# Side-chain substitutions in a minibinder against a DUF458 domain-containing protein

The binder covers a largely helical surface of its target, a DUF458 domain-containing protein. Exposed tryptophans and small residues form the middle of this patch, with acidic side chains along one edge and lysines along another. The 68-residue minibinder meets it mainly through its second and third helices. All structures and binding outcomes here are computational estimates, and none has been measured.

Target sequence: MFILIFKDIKGNRIDPLLHTSSLLKIHPQLKIYIGSDSQNLGKKTVYCTVIAYRFGNKGVHYIFNKKSQLLITDIWNRLWHEAELSLDTAVWLNEKLKVKIEIDMDYNYDETHKSFKLISAAKGWANSLGYKVNIKPQIQVATRAADYNCK

Starting binder sequence: SLREEVERLAKEVRELIKQGKLTEEDAQSFENFMDIYEYPLERGLLTDQFSRHLMRFLRYLIEKYGGQ

Modelled complex:
């Protein structure tokens, strides 16, 4: 069940459906990016999922969810869950609004063969759902904001 | 079971790959997704949600390459 609660940077609760719909009416050329990041902090794993809105070259606005759960020590499960959060959010939003969404994935594809396999699987999954995936060195809009807010 | 359905769909995709019907990129994505599926399966960490995502991907490949 998708129940993520989104907030703006001031802490106001934001309904992603109403917010996105309103922005599209004002800015029909709006670009929408969704991405996630995670960090292990003590005995918790913190996830941040971002919906980012880019207005041409004039700036980026975003809303985010931040949640903690029991520590996930297995790196592959933790990173895969980032992709799940991003794609589940995108599917939910697109089912309601029929909007074009791009997915940011901030996996370092030049580290190990395991990172490459994760990226390849997640990209294939996102593409099968009709989403373009942005992987480094492509511009990372949503995952950069997610990383900042995980800290 | 979800595991039985995943394995059935995966078998169909592997057959399409043997016939040379998938692009190299889609074939690689399939193999890597199956590796990611098998890793948590072996460790008792597999969720129903993961399996449903995988089945949706597998059905997409079968529709894309197995039909006319």
């Amino acid at each position: 069940m998708f129940i993520l609660i989104f907030k703006d940077i001031k802490g106001n609760r934001i309904d992603p459906l109403l917010h996105t719909s309103s922005l599209l009416k004002i800015h029909p050329q709006l670009k929408i990016y969704i991405g996630s990041d995670s960090q292990n902090l003590g005995k918790k794993t913190v996830y941040c999922t971002v919906i980012a809105y880019r207005f041409g070259n004039k700036g980026v606005h975003y809303i985010f969810n931040k949640k903690s759960q029991l520590l996930i020590t297995d790196i592959w499960n933790r990173l895969w869950h980032e992709a799940e959060l991003s794609l589940d959010t995108a599917v939910w939003l697109n089912e309601k609004l029929k909007v074009k969404i791009e997915i940011d994935m901030d996996y370092n594809y030049d580290e190990t063969h395991k990172s490459f396999k994760l990226i390849s699987a997640a990209k294939g999954w996102a593409n099968s759902l009709g989403y373009k995936v942005n992987i480094k060195p492509q511009i990372q809009v949503a995952t950069r904001a997610a990383d900042y807010n995980c800290k | 079971s979800l595991r039985e359905e995943v394995e059935r769909l995966a078998k169909e995709v592997r057959e399409l790959i043997k016939q040379g019907k998938l692009t190299e990129e889609d074939a690689q994505s399939f193999e890597n997704f199956m590796d990611i599926y098998e890793y948590p399966l072996e460790r008792g960490l597999l969720t129903d949600q993961f399996s449903r995502h995988l089945m949706r991907f597998l059905r997409y490949l079968i529709e894309k390459y197995g039909g006319q």

Every substitution is made in the binder, and each trial is compared with the current lead, the best design up to that point.

## Trial 1: positions 32, 39 and 53

The substitutions are N to D at position 32, Y to H at 39 and H to Q at 53. On helix 2, N32 packs against the target's K117 and S120 and hydrogen-bonds to S120, while Y39 touches target D74 and W76 and hydrogen-bonds to D74. On helix 3, H53 lies against target E84 and W125 and hydrogen-bonds to D88.

Computed binding goes up sharply, and this variant becomes the current lead. D32 keeps the asparagine's contacts, H39 has no stable partner, and Q53 retains the packing while hydrogen-bonding to target W80 and E84. Binder Q49 also switches its hydrogen bond from D88 to E84. The new polar network may help, as may a negative charge near K117, but their shares cannot be separated.

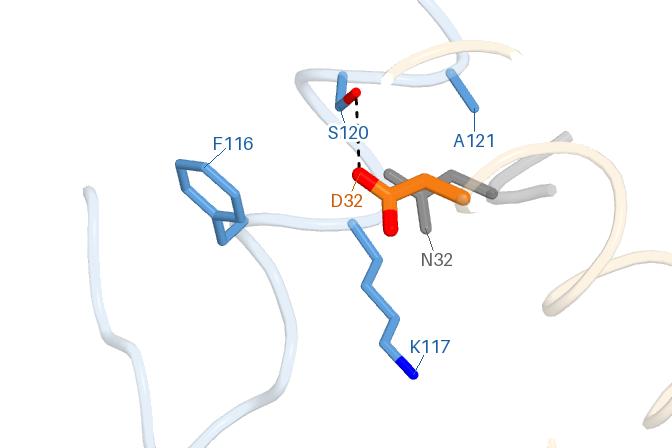
N to D at position 32 beside target F116, K117, S120 and A121, with the old side chain gray, the new one orange and target residues blue. Throughout, dashed lines are the polar contacts of just the one model drawn; the text goes by what most predictions agree on, which may be fewer bonds.

## Trial 2: position 53

Q to K at position 53 replaces the glutamine that hydrogen-bonds to target W80 and E84 and packs on E84 and W125.

The substitution is predicted to be strongly deleterious and is dropped. K53 keeps the packing and forms a salt bridge with target D88, but its predecessor's hydrogen bonds disappear, as does the one from binder Q49 to E84. An amide can both donate and accept hydrogen bonds, whereas lysine only donates, which probably matters more here than charge pairing.

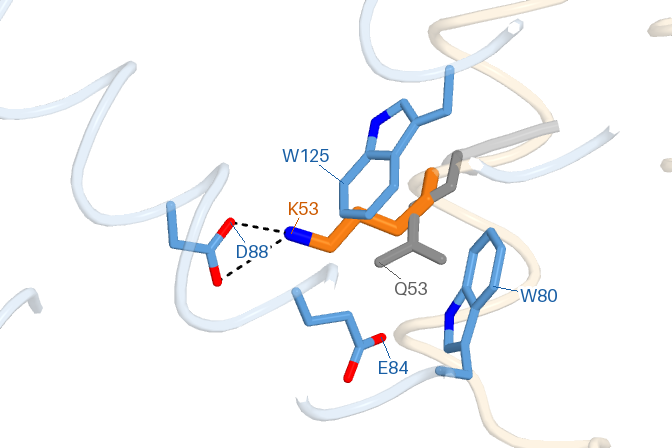
Q to K at position 53, with target W80, E84, D88 and W125.

## Trial 3: positions 33, 50 and 60

This trial combines F to L at position 33, F to L at 50 and Y to W at 60. F33 rests on target W80, A121 and W125, F50 on W80, and Y60 on S128.

Computed binding falls steeply, so the current lead stays. The variant cannot be placed reliably on the target. Shrinking both phenylalanines around W80 may weaken the hydrophobic centre, though the bulkier W60 could also be responsible.

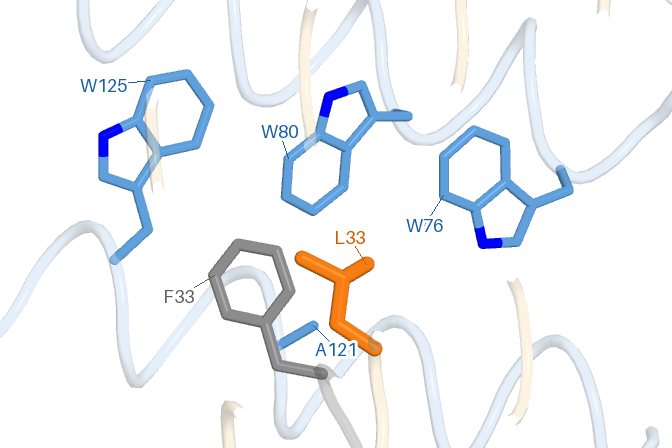
F to L at position 33, with target W76, W80, A121 and W125.

## Trial 4: positions 32, 44 and 45

D to T at position 32 accompanies two loop substitutions, G to N at 44 and L to D at 45. D32 contacts target K117 and S120, the G44 backbone hydrogen-bonds to N77, and L45 packs against W76, N77 and W80.

The set is predicted to be very harmful and is discarded. The binding geometry is too uncertain to assign contacts. Putting a charge against the tryptophans is one plausible cost, and losing glycine's backbone freedom is another.

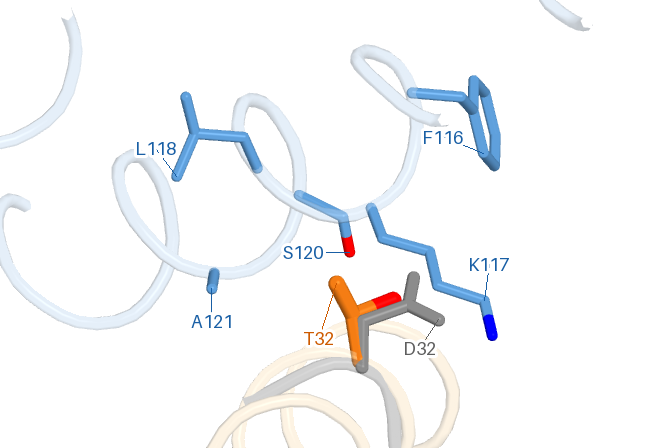
D to T at position 32, laid onto the earlier design's pose, with target F116, K117, L118, S120 and A121.

## Trial 5: positions 32, 45 and 50

The substitutions are D to L at position 32, L to K at 45 and F to E at 50. They replace a hydrogen-bond partner of target S120 and two hydrophobic side chains that touch target W80.

Computed binding drops far below that of the current lead, which is retained. Again no dependable arrangement of the complex emerges. Charges at 45 and 50 would probably suit the aromatic surface poorly, but no single substitution can be blamed.

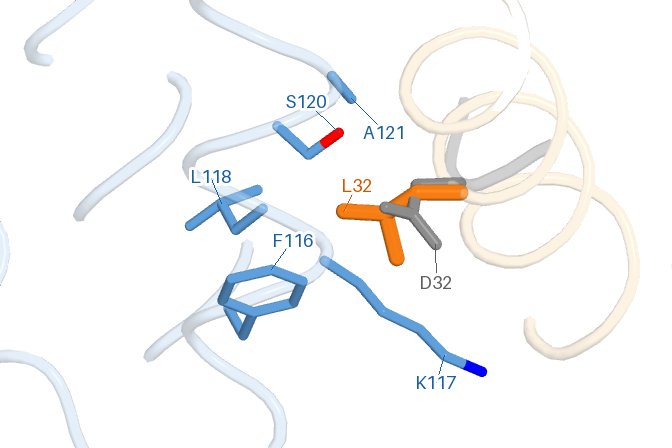
D to L at position 32, superposed on the earlier design's pose, near target F116, K117, L118, S120 and A121.

## Trial 6: position 56

R to H at position 56 alters a helix 3 residue that packs on target L129 and hydrogen-bonds to the backbone of S128.

Computed binding goes up, making this the current lead. H56 packs on both residues and hydrogen-bonds to S128, while the backbone of binder S29 gains a hydrogen bond to target S120. The compact ring may fit this edge a little more closely, although the contact changes are too modest to explain the gain firmly.

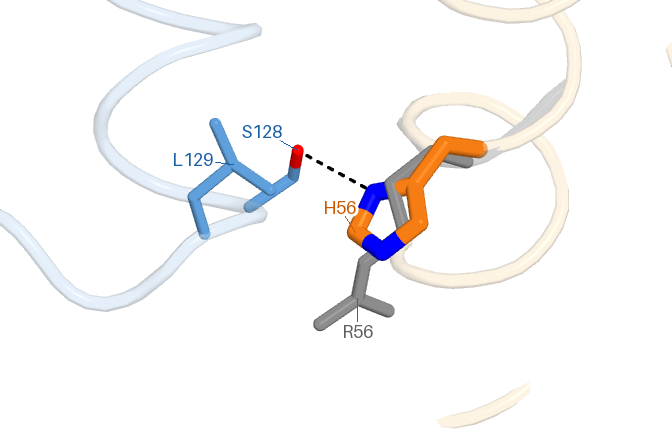
R to H at position 56, with target S128 and L129.

## Trial 7: position 40

P to F at position 40 replaces a helix 2 proline that has no persistent contact with the target.

The substitution is predicted to be beneficial and is carried forward. F40 packs against target W76 and N77, taking over from binder R43 at W76 and from L45 at both. Binder H39 now packs on and hydrogen-bonds to target D74, and D32 forms a salt bridge with K117. The ring probably covers exposed tryptophan surface well, and removing proline may also let the helix settle differently.

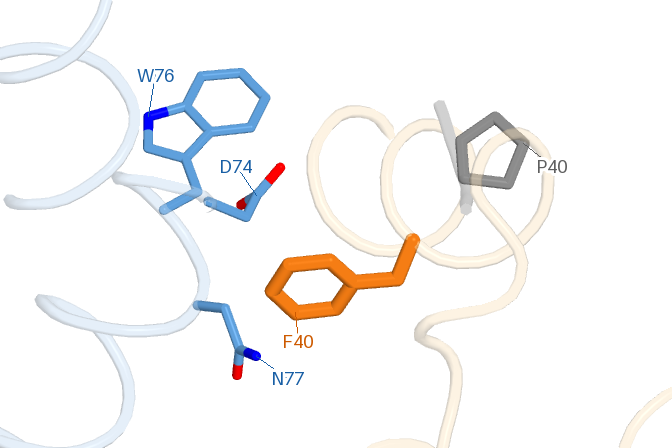
P to F at position 40, with the old binder laid onto the new pose, beside target D74, W76 and N77.

## Trial 8: position 56

H to R at position 56 restores the starting residue in place of a histidine that packs on target S128 and L129.

Computed binding is essentially unchanged, and the current lead keeps H56. R56 touches only L129. The advantage of histidine in trial 6 therefore does not reappear with F40 present, suggesting that it depends on context.

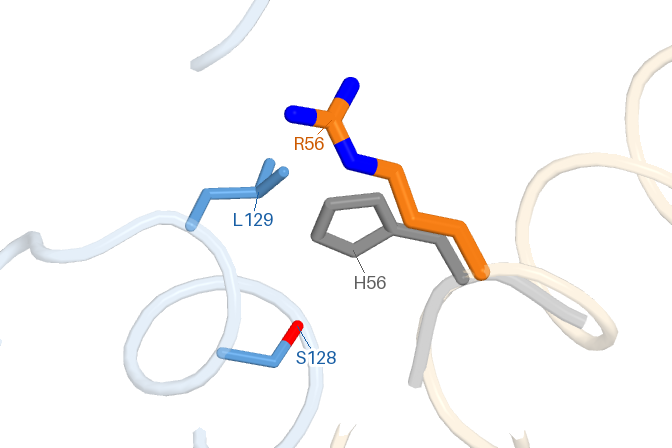
H to R at position 56, next to target S128 and L129.

## Trial 9: position 25

E to D at position 25 shortens a helix 2 side chain that forms a salt bridge with target K123.

The change is predicted to be neutral and is not adopted. D25 makes no lasting contact, so this peripheral ion pair appears to contribute little, as is common for salt bridges exposed to water.

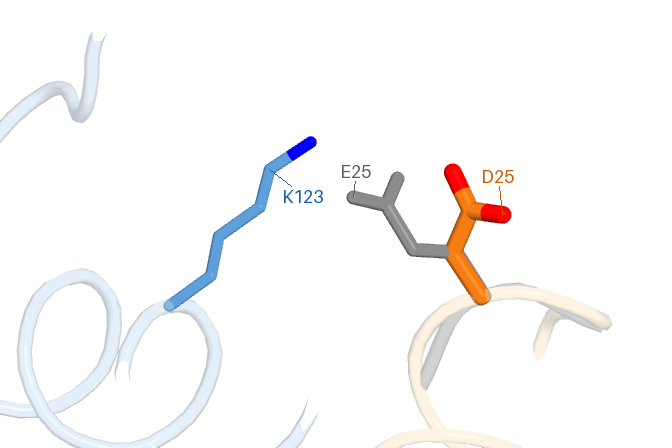
E to D at position 25, with target K123.

## Trial 10: position 56

H to T at position 56 removes the ring that lies against target S128 and L129.

Computed binding holds steady, leaving the current lead in place. T56 only grazes those residues, while binder F57 picks up contact with S128. Either the neighbour compensates or packing at 56 matters little in this background.

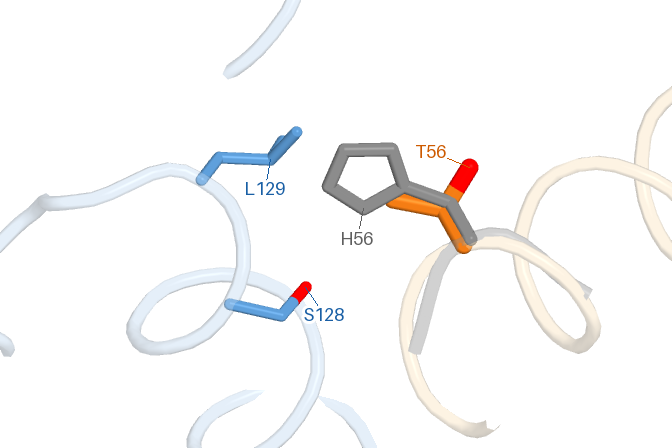
H to T at position 56, beside target S128 and L129.

## Trial 11: positions 35, 49 and 55

The variant carries D to E at position 35, Q to R at 49 and M to I at 55. D35 forms a salt bridge with target K117, Q49 hydrogen-bonds to E84, and M55 has no regular target partner.

Together they are predicted to be harmless, but they are not kept. E35 preserves the salt bridge and packs on target W76 and K117, R49 pairs with E84 and D88, and I55 remains uninvolved. Binder D32 loses its salt bridge to K117. The new ion pairs may merely offset that loss and the cost of shedding water.

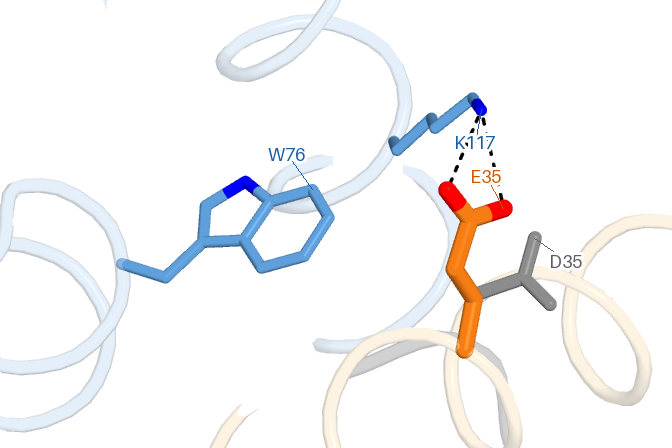
D to E at position 35, with target W76 and K117.

## Trial 12: positions 28, 32 and 39

Q to L at position 28 joins D to H at 32 and H to W at 39. Q28 brushes target S120, D32 bonds to K117 and S120, and H39 touches D74 and W76, hydrogen-bonding to D74.

No clear change in computed binding follows, and the current lead stands. L28 and H32 both reach target F116, and H32 keeps the S120 hydrogen bond but not the salt bridge. W39 retains the histidine's contacts and adds target K114. Extra packing may balance the lost charge pair.

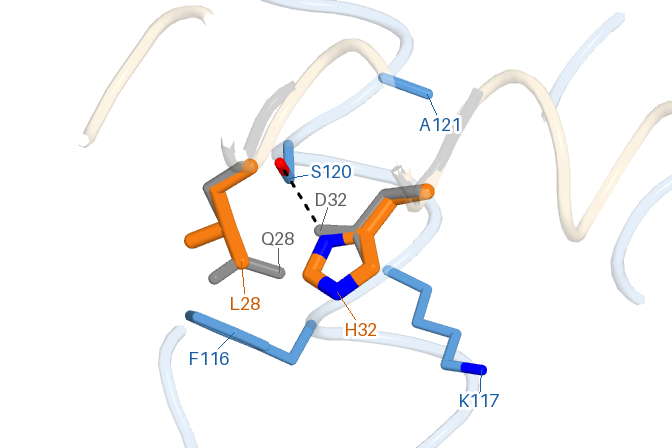
D to H at position 32 and Q to L at 28, with target F116, K117, S120 and A121.

## Trial 13: position 43

R to H at position 43 changes a helix 2 residue in only glancing contact with target D74.

Predicted to be neutral, the substitution is left out. H43 has no stable target contact, and the arginine probably had little to lose.

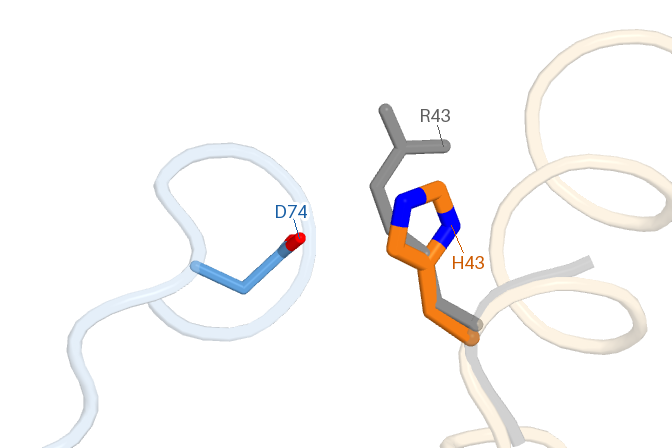
R to H at position 43, near target D74.

## Trial 14: positions 32, 33 and 50

The substitutions are D to F at position 32, F to Y at 33 and F to A at 50. D32 bonds to target K117 and S120, F33 packs on W80, A121 and W125, and F50 packs on W80.

Computed binding goes down, and the variant is set aside. F32 packs on target F116, K117 and S120 without polar bonds, Y33 keeps the phenylalanine's partners, and A50 no longer reaches W80. Binder I36 and F40 gain contact with W80, but hydrogen bonds from S29 to target S120, Q49 to E84 and Q53 to W80 are lost. The missing polar bonds and reduced bulk at 50 are both plausible causes.

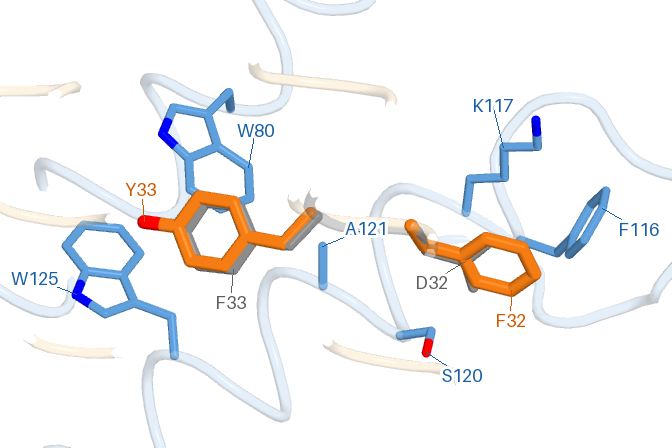
D to F at position 32 and F to Y at 33, with target W80, F116, K117, S120, A121 and W125.

## Trial 15: position 42

E to S at position 42 affects a helix 2 residue with no consistent target contact.

Computed binding stays level, so E42 remains. Serine does not engage the target either, which likely accounts for the result.

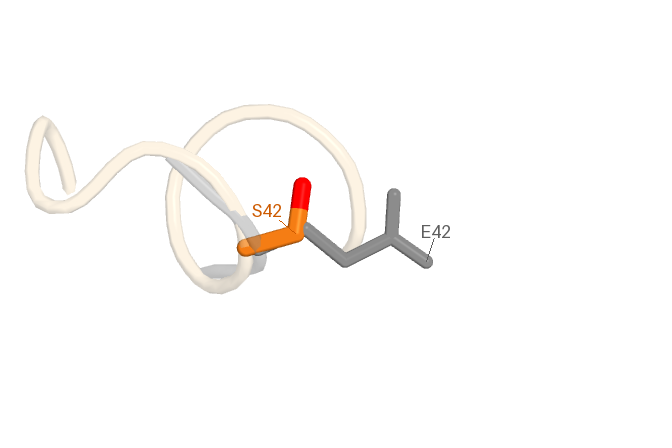
E to S at position 42, with no target residue close enough to be drawn.

## Trial 16: position 50

F to M at position 50 replaces a ring that packs on target W80.

The exchange is predicted to be harmless, though it does not displace the current lead. M50 still packs on W80 and binder F40 joins it, while Q49 loses its hydrogen bond to target E84. A long hydrophobic side chain seems sufficient here, without being aromatic.

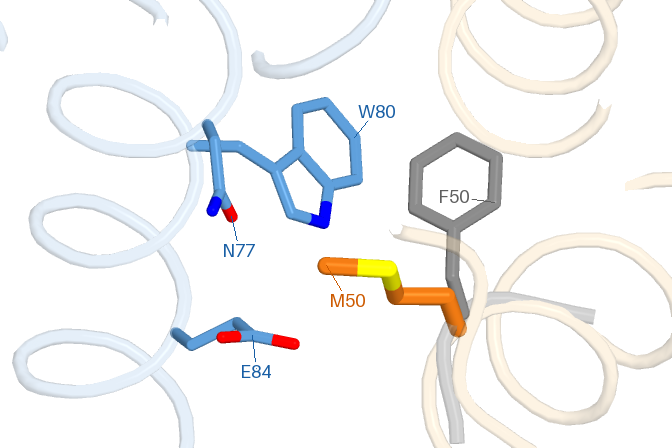
F to M at position 50, with target N77, W80 and E84.

## Trial 17: positions 33, 57 and 60

This variant has F to I at position 33, F to L at 57 and Y to F at 60. F33 contacts target W80, A121 and W125, F57 lies on G124, and Y60 lies on S128.

Computed binding is about the same, and none of these is retained. I33 keeps W80 and A121 but loses W125, L57 covers G124 and S128, and F60 stays on S128. Hydrophobic coverage apparently suffices, so a smaller residue at 33 is unlikely to explain trial 3 by itself.

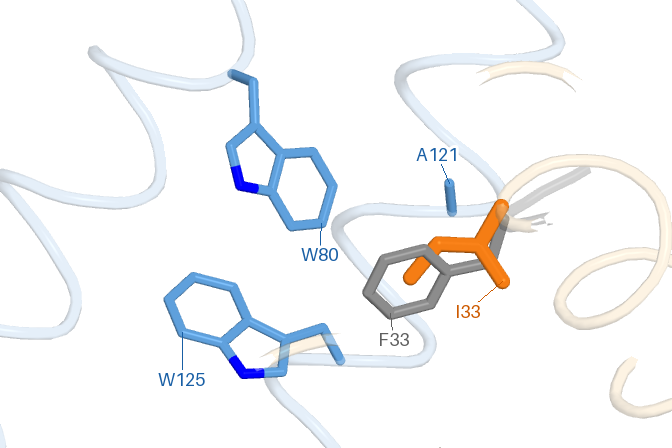
F to I at position 33, with target W80, A121 and W125.

## Trial 18: position 39

H to Y at position 39 returns the starting residue where histidine packs on target D74 and W76 and hydrogen-bonds to D74.

The reversion is predicted to be neutral, and H39 stays. Y39 makes the same contacts, and binder D35 adds packing on target K117. Either ring can donate a hydrogen bond, which probably makes them interchangeable here.

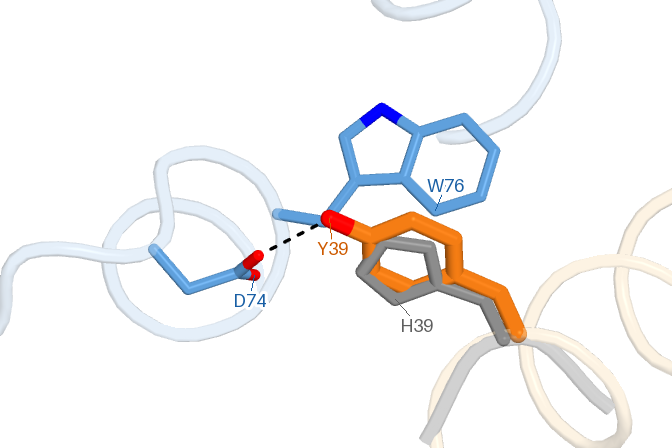
H to Y at position 39, with target D74 and W76.

## The best design

The best design is the one from trial 7. It carries N to D at position 32, Y to H at 39, P to F at 40, H to Q at 53 and R to H at 56. Its interface is confidently modelled, and its computed binding is far above that of the start.

Final binder sequence: SLREEVERLAKEVRELIKQGKLTEEDAQSFEDFMDIYEHFLERGLLTDQFSRQLMHFLRYLIEKYGGQ

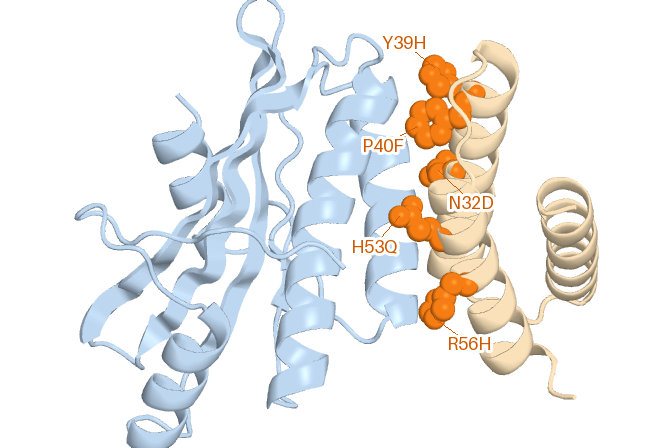
The final complex, with the target pale blue, the binder pale orange and side chains that differ from the start as orange spheres.

## What this target wants from a binder

The predictions favor hydrophobic coverage of target W76, W80, A121 and W125, supplied by binder positions 33, 36, 40 and 50. Phenylalanine is preferred to proline at 40, and methionine can replace phenylalanine at 50. Hydrophobic residues at 57 and 60 cover target G124 and S128, with some freedom in their identity.

The clearest polar preference is glutamine at 53, hydrogen-bonded to target W80 and E84. Position 32 appears suited to a side chain that hydrogen-bonds to S120, position 35 to an acid facing K117, and position 39 to a ring that donates a hydrogen bond to D74. Positions 25, 42, 43 and, in the final background, 56 tolerate the alternatives tried.

The predictions argue against lysine at 53. Less certainly, because these changes were tested only in groups, they disfavor charges at 45 or 50, alanine at 50, and shrinking both 33 and 50 at once. Extra salt bridges bring no evident gain in computed binding and should not displace the central packing or the hydrogen bonds at 53.